The target was an anti-sigma factor antagonist from bacteria of the family Dermacoccaceae. Its site was a largely helical surface, with hydrophobic side chains lying among polar and positively charged ones.

Target sequence: MKDCPGDATDLTPKGPPVTDLDITGTDEGDFTVVRLVGDVDVSAAARLRDGLGRLITAPDEKVLVDLTDVPFLDSTGLGVLVARLKQLRQGGGDLGLVVPSERLMRNLRITGLDRVFNVYGSVREAVSGK

The starting binder, a nanobody of 118 residues: EVQLVESGGGLVQPGRSLTLSCAASGFKLSDEQTGWYRQAPGKQRELVAAIIFGVPYYADSVKGRFTISRDNAKNSIYLQMNSLRPEDTALYYCARVFFAGGDVNVVWGQGTQVTVSS

Predicted starting complex, target first:
Amino acid sequence: MKDCPGDATDLTPKGPPVTDLDITGTDEGDFTVVRLVGDVDVSAAARLRDGLGRLITAPDEKVLVDLTDVPFLDSTGLGVLVARLKQLRQGGGDLGLVVPSERLMRNLRITGLDRVFNVYGSVREAVSGK
Amino acid sequence: EVQLVESGGGLVQPGRSLTLSCAASGFKLSDEQTGWYRQAPGKQRELVAAIIFGVPYYADSVKGRFTISRDNAKNSIYLQMNSLRPEDTALYYCARVFFAGGDVNVVWGQGTQVTVSS
């Protein structure tokens, strides 16, 4: 695994990490719930793209991306999510976001993305239909 | 360095049209989220229209009347404003919206005044 040691701001030595972003999937009601843990930025974009591709196997799938344990989400990560949303909507599915963080919700409102995605405060809220 | 310069504002009668322009320098508009905001006297600044990862967004108050567009060759965005109403009177800003340090940041232009009055 190749790291970029030129980033002088990363002074935390660790054992050999495979990735900073963990991606897991579960089924809840009619939804495939994709839980993300860790930062979602340019360094995680390929892993996010690949993980979504692995966990979303039908073109009409209803997906929730759970951002509960995502402290940092940038334009690159959001772009990956929007691309998947468009793909699923073309197939008759959808991709919603679970955003309990007030900071992330503020970011979605400023960018207008809360008008692009269906956004929920919790997985339970989304599954229950509110 | 990074600049957004709005133009095209003015005084118009209700029902008329205006086109606002925003010229960007120091960055490529095609690589960024950009949009139009407005602030009326005594009111908070509000998002009017934006291109968000290629998805156009419009505030409910302007849907069907305003159209946002981008010209990558001129590194400019435009707001076509049709059927203008007195309540559209505001200072209109072009804005670049980007992430830095995990927060959304906005770079504002200077603004161009639109006044809709009889």

All structures and binding effects here were computed rather than measured, and may be mistaken. Residues are numbered sequentially along each chain, not by an antibody scheme.

## Round 1: Charge and bulk

Judged against the starting design, Gln33Lys, Phe53Arg, Gly101Leu and Gly102Phe diminished predicted binding. The variant had no reliable pose. In CDR2, Phe53 had rested against the target's Ser75, Leu78, Gly79, Val82 and Leu113. A charge probably suited that mostly nonpolar patch poorly, though the accompanying CDR1 and CDR3 swaps may have contributed.

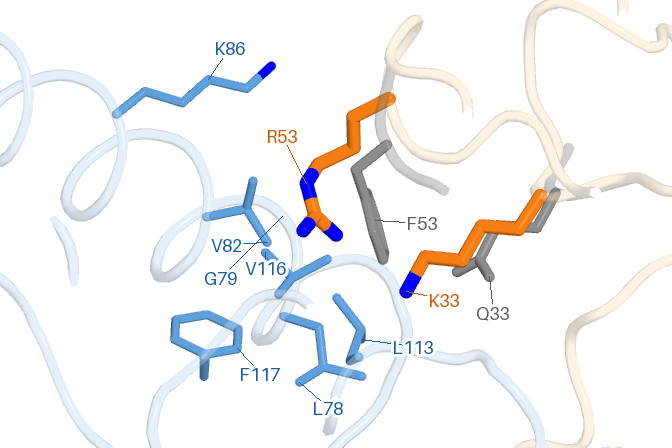
Phe53Arg and Gln33Lys are overlaid on the earlier pose, with old side chains gray, new ones orange, and target residues including Leu78, Val82 and Leu113 blue. Throughout, dashed lines are the polar contacts of just the one model drawn; the discussion ignores those that don't recur across predictions.

## Round 2: Positions 97 and 99

The predicted effect of Val97Trp with Phe99Arg was unfavorable. Both original CDR3 residues had touched the target's Thr111, and Phe99 also reached its Ser75, Leu78 and Asn107. No dependable pose emerged, so crowding by tryptophan and burial of arginine's charge remained only possible explanations.

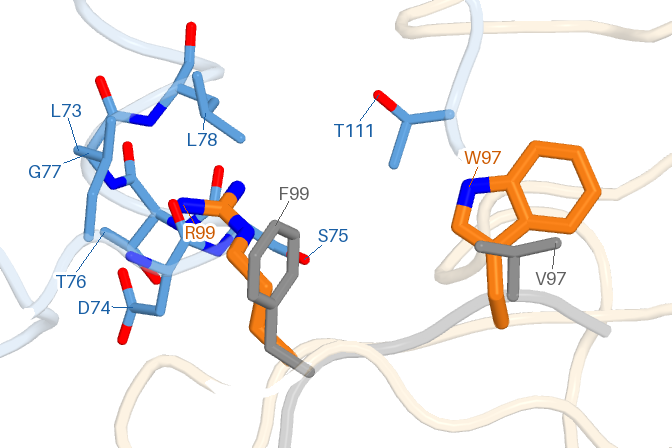
Phe99Arg and Val97Trp are overlaid on the earlier pose near target Ser75, Leu78 and Thr111.

## Round 3: CDR2 and the CDR3 glycines

With Ile52Gly, Phe53Met, Gly101Tyr and Gly102Ser, computed affinity fell below that of the start. This variant could not be placed with confidence either. Glycine removed the side chain that had met the target's Gly112 and Leu113, while methionine replaced a rigid ring with a flexible chain, plausibly loosening the hydrophobic fit.

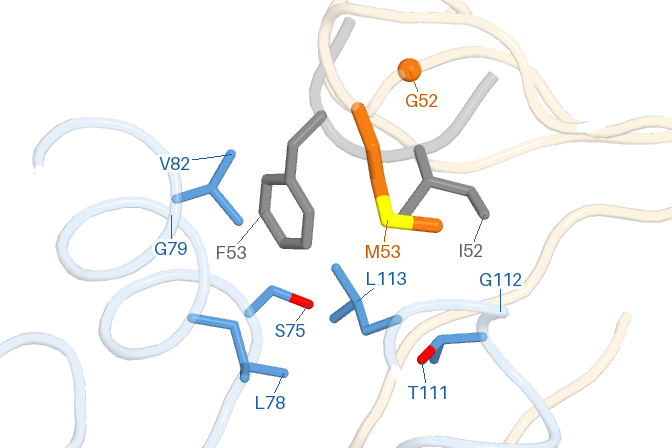
Phe53Met and Ile52Gly are overlaid on the earlier pose near target Leu78, Val82 and Leu113.

## Round 4: Two conservative swaps

Predicted binding by the Val55Leu and Phe99Tyr variant resembled that of the start, which remained the best design so far. In CDR2, Leu55 kept the target's Lys86 but lost its Val116. Tyr99 held target Ser75 and Leu78, trading Asn107 and Thr111 for Asp74, and the binder's Tyr57 left target Arg115. Contacts shifted without evident benefit.

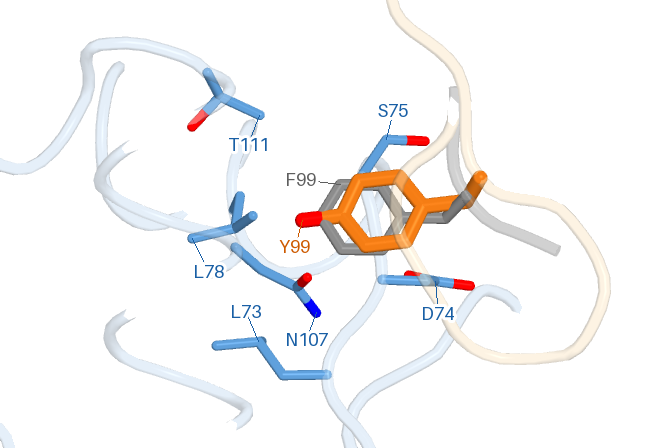
Phe99Tyr is shown with target Asp74, Ser75, Leu78 and Thr111.

## Round 5: Rings in CDR3

Judged against the start, Phe99Trp with Val104Pro greatly improved predicted binding, and both swaps were carried forward. Trp99 met the same target residues as phenylalanine, whereas Pro104 kept target Asn107 and Thr111 but released Ile110. The binder's Glu32 gained a hydrogen bond to target Ser75, and its Tyr37 one to the backbone of target Thr111. The broader indole may have covered the patch more fully, and proline may have stiffened the loop, but their contributions were not separated.

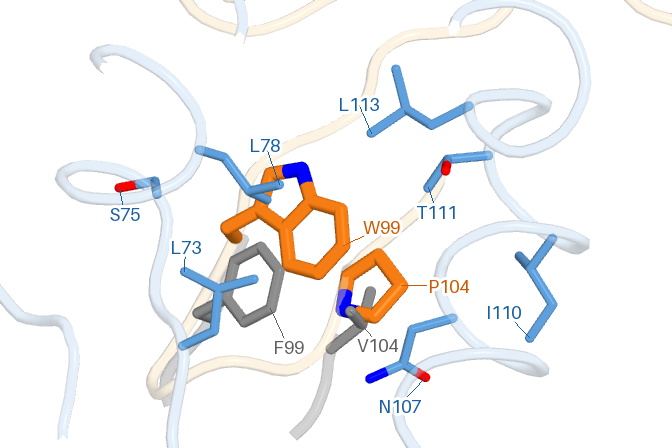
Phe99Trp and Val104Pro are shown with target Leu78, Asn107, Ile110 and Thr111.

## Round 6: Positions 101 to 104

The computed effect of Gly101Ala, Gly102Met, Asp103Thr and Pro104Val on the best design so far was strongly unfavorable. Ala101, Met102 and Val104 added packing against the target's Phe72, Arg103 and Ile110, respectively. However, the binder's Asp103 had formed a salt bridge with target Arg103 and a hydrogen bond to target Asn107, and threonine made neither. The extra packing apparently could not offset the loss of those bonds, of proline's restraint, or of both.

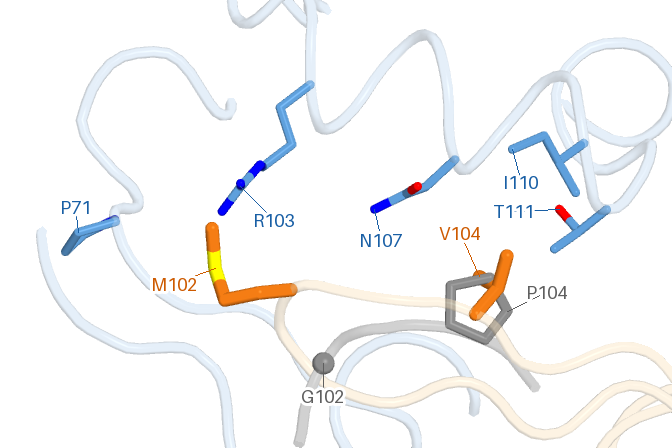
Gly102Met and Pro104Val are shown near target Arg103, Asn107 and Ile110, with the old binder overlaid on the new pose.

## Round 7: Positions 33 and 99

With Gln33Asn and Trp99Phe, predicted affinity dropped far below that of the best design so far. Gln33 in CDR1 had hydrogen-bonded to the backbone of target Thr111, which Trp99 also touched. Both side chains became smaller, and reduced aromatic coverage was a plausible cost, although no trustworthy pose was available to show it.

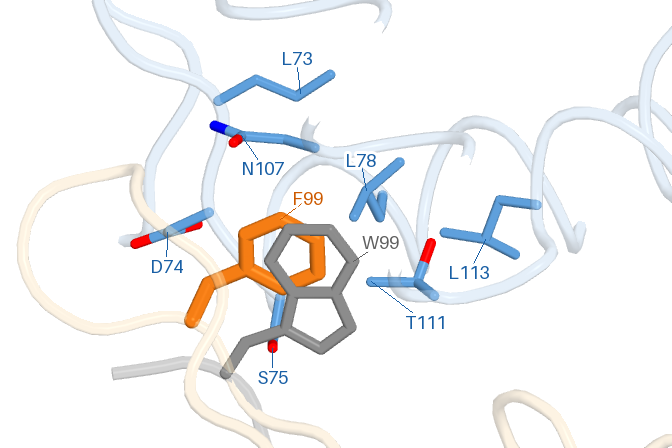
Trp99Phe is shown with target Ser75, Leu78, Asn107 and Thr111.

## Round 8: Redistributing bulk

Predicted binding by the Val55Leu, Tyr57Ala and Val106Phe variant far surpassed that of the best design so far, and all three swaps were kept. Tyr57 had lain against the target's Val82, Leu85 and Val116, whereas the small Ala57 sat by its Gly112 and Arg115. Leu55 reached target Val116, and Phe106 in CDR3 covered target Ile110, which valine had only grazed.

The binder's Phe53 gained a backbone hydrogen bond with target Lys86, while the hydrogen bonds from binder Glu32 and Gln33 disappeared. Removing the tyrosine may have let the nanobody settle differently, though no single swap could be credited.

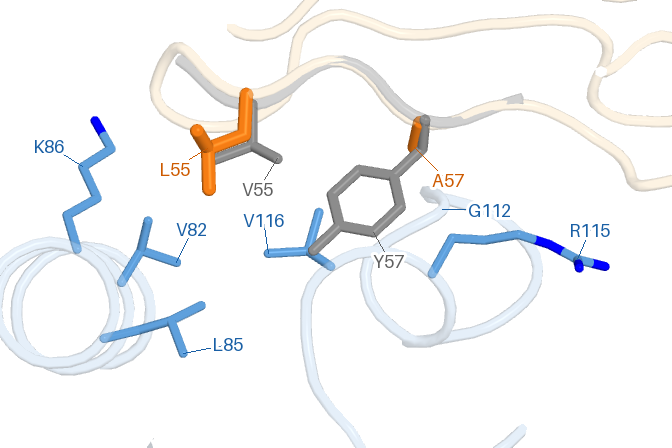
Tyr57Ala and Val55Leu are shown near target Val82, Gly112, Arg115 and Val116, with the old binder overlaid on the new pose.

## Round 9: A CDR2 stretch and a lysine

Judged against the best design so far, Ala57Phe, Tyr58Phe, Ala59Thr and Trp99Lys sharply diminished predicted binding. The pose became uncertain. Trp99 had spanned the target's Asp74, Ser75, Leu78, Thr111 and Leu113, a surface that a slender, charged lysine would probably cover poorly. Renewed bulk at binder position 57 may have added to the loss.

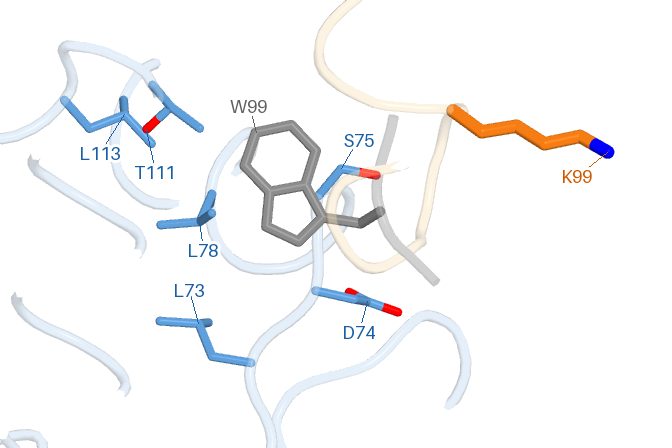
Trp99Lys is overlaid on the earlier pose near target Asp74, Leu78, Thr111 and Leu113.

## Round 10: CDR1 and CDR3

The predicted effect of Gln33Asn, Thr34Leu, Val97Ile and Pro104Ala was favorable, and this variant became the best design so far. Ile97 pressed against target Thr111, which the shorter valine had scarcely reached. Ala104 made a backbone hydrogen bond to target Asn107, perhaps because alanine has the amide hydrogen that proline lacks, and the binder's Gly102 gained one too. Neither CDR1 position touched the target steadily before or after, so contacts did not explain any part they played.

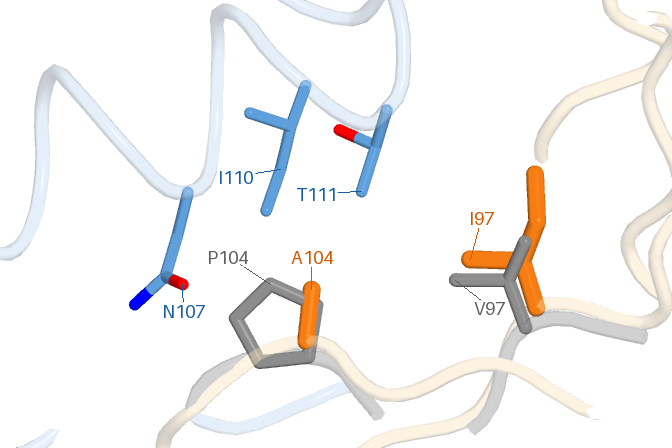
Pro104Ala and Val97Ile are shown with target Asn107, Ile110 and Thr111.

## Round 11: Positions 57, 58 and 106

With Ala57Phe, Tyr58Phe and Phe106Ile, modelled affinity fell steeply from that of the best design so far. Phe57 left the target's Gly112 and Arg115 for its Val82 and Val116, much where tyrosine had been. The salt bridge from binder Asp60 to target Arg115 vanished, as did Phe53's backbone bond with target Lys86. Since Ile106 still touched target Ile110, the large ring at 57 seemed the likelier cause.

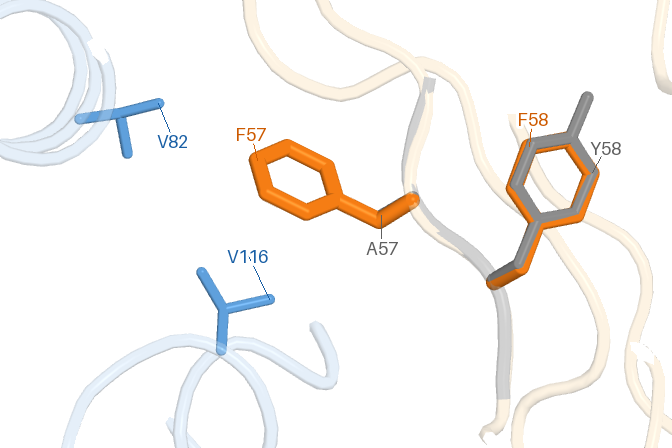
Ala57Phe and Tyr58Phe are shown near target Val82 and Val116, with the old binder overlaid on the new pose.

## Round 12: Branching and polarity

Predicted binding by the Leu55Ile and Ile97Asn variant trailed that of the best design so far. Ile55 kept the target's Lys86 and Val116 but lost its Val82, and the binder's Ala57 came away from target Gly112 and Arg115. Asn97 still met target Thr111, although a polar amide may have matched the threonine methyl group less well than isoleucine did.

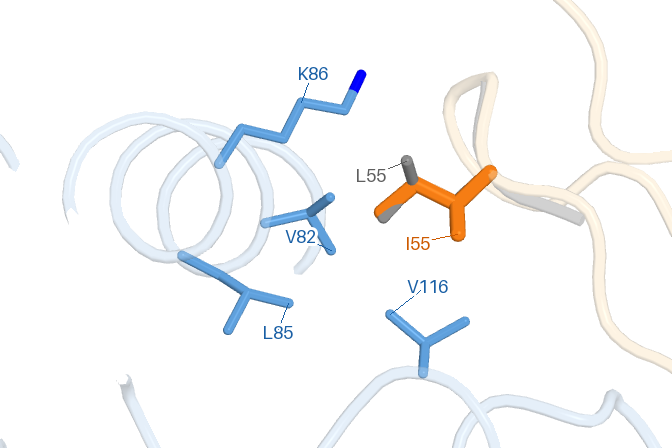
Leu55Ile is shown with target Val82, Leu85, Lys86 and Val116.

## Round 13: The aromatic pair

Judged against the best design so far, Phe53Leu with Trp99Tyr greatly diminished predicted binding. Leu53 lost contact with the target's Gly79 and Leu113, along with the backbone bond to its Lys86. Tyr99 hydrogen-bonded to target Thr111 but no longer reached target Asp74 or Leu113. Both smaller residues thus withdrew from the same leucine, suggesting that hydrophobic coverage outweighed the new bond.

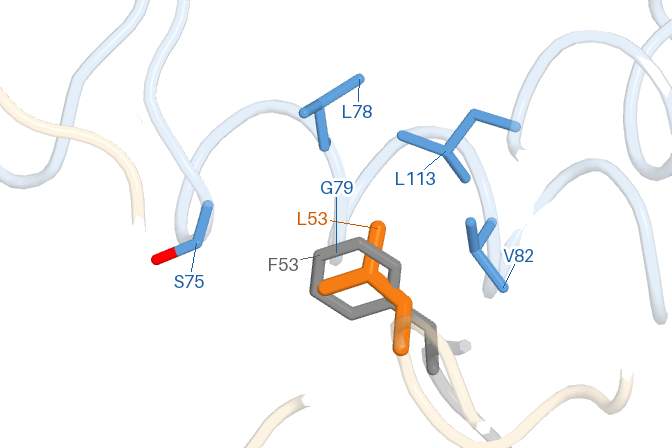
Phe53Leu is shown with target Leu78, Gly79, Val82 and Leu113.

## Round 14: Around the rim

The computed effect of Pro56Ile, Tyr58Lys, Ala59Asp and Gly102Gln was essentially null, and the swaps were not kept. In CDR2, Ile56 and Lys58 only brushed the target, like their predecessors. Asp59 formed a salt bridge with target Arg115 as the binder's Asp60 lost its own, probably an even exchange. Gln102 added packing against target Phe72 and Arg103, but the binder's Gly101 lost its backbone bond to that arginine.

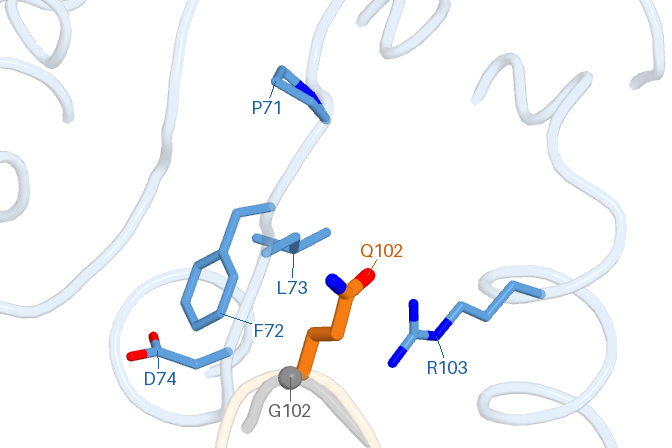
Gly102Gln is shown with target Phe72 and Arg103 and their neighbours.

## Round 15: Moving an aspartate

With Gly102Asp and Asp103Ser, predicted affinity stayed near that of the best design so far, which kept its place. Ser103 gave up the salt bridge to target Arg103, but Asp102 took it over while retaining the backbone bond to target Asn107. The arginine seemed able to accept a carboxylate from either position, whereas the round 6 variant had offered one at neither.

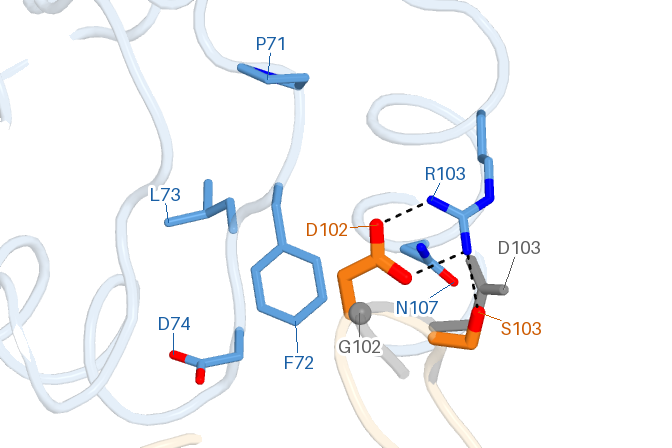
Gly102Asp and Asp103Ser are shown with target Phe72, Arg103 and Asn107.

## Round 16: Positions 55 and 102

Predicted binding by the Leu55Met and Gly102Leu variant fell short of that of the best design so far. Met55 lost target Val82. Leu102 lay against the target's Pro71, Leu73 and Leu104, without glycine's backbone bond to target Asn107, and the binder's Ala104 left target Ile110. Despite new backbone bonds to target Leu73 and Ser75, CDR3 may have been drawn into a less favorable position.

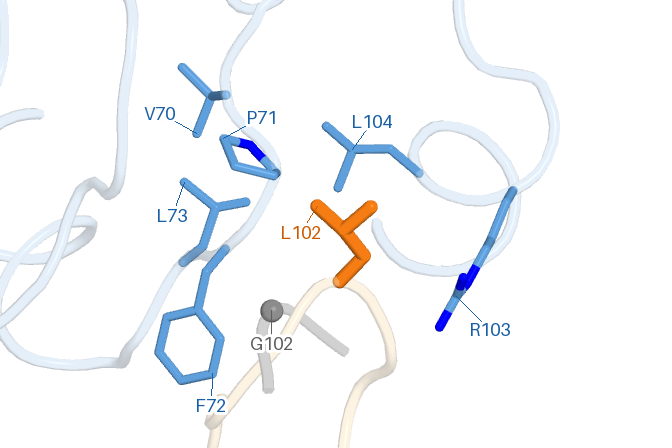
Gly102Leu is shown near target Pro71, Leu73 and Leu104, with the old binder overlaid on the new pose.

## The resulting design

The best design overall came from round 10. It carried Gln33Asn, Thr34Leu, Val55Leu, Tyr57Ala, Val97Ile, Phe99Trp, Val104Ala and Val106Phe, and was predicted to bind far better than the start, through a confidently modelled interface.

Final sequence: EVQLVESGGGLVQPGRSLTLSCAASGFKLSDENLGWYRQAPGKQRELVAAIIFGLPAYADSVKGRFTISRDNAKNSIYLQMNSLRPEDTALYYCARIFWAGGDANFVWGQGTQVTVSS

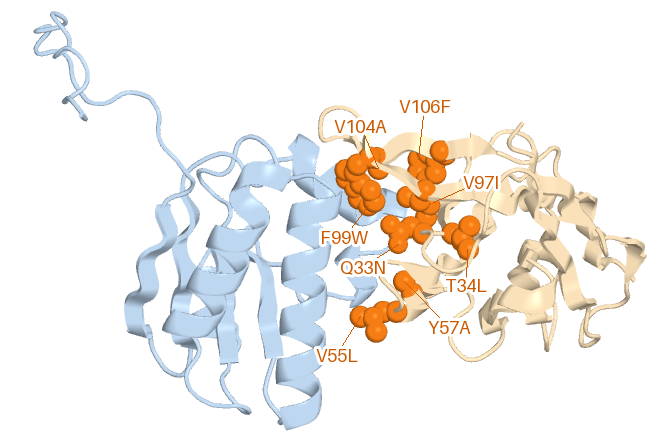
The whole final complex is shown with the target pale blue, the binder pale orange, and side chains that differ from the start as orange spheres.

Because swaps always came in groups, the preferences of single positions were inferred. The predictions favored an aromatic core of binder Phe53 and Trp99 over the target's Leu78 and Leu113. Around it, they favored leucine at 55 against target Val82 and Val116, a small residue at 57 beside target Gly112, isoleucine at 97 against target Thr111, and phenylalanine at 106 over target Ile110.

At the rim, they favored an acidic side chain at binder position 102 or 103 for target Arg103, another at 59 or 60 for target Arg115, and a backbone at 102 and 104 free to hydrogen-bond with target Asn107. The changes to avoid, by these predictions, were charged or smaller residues at binder positions 53 and 99, a large ring at 57, a polar residue at 97, and hydrophobic bulk at 102.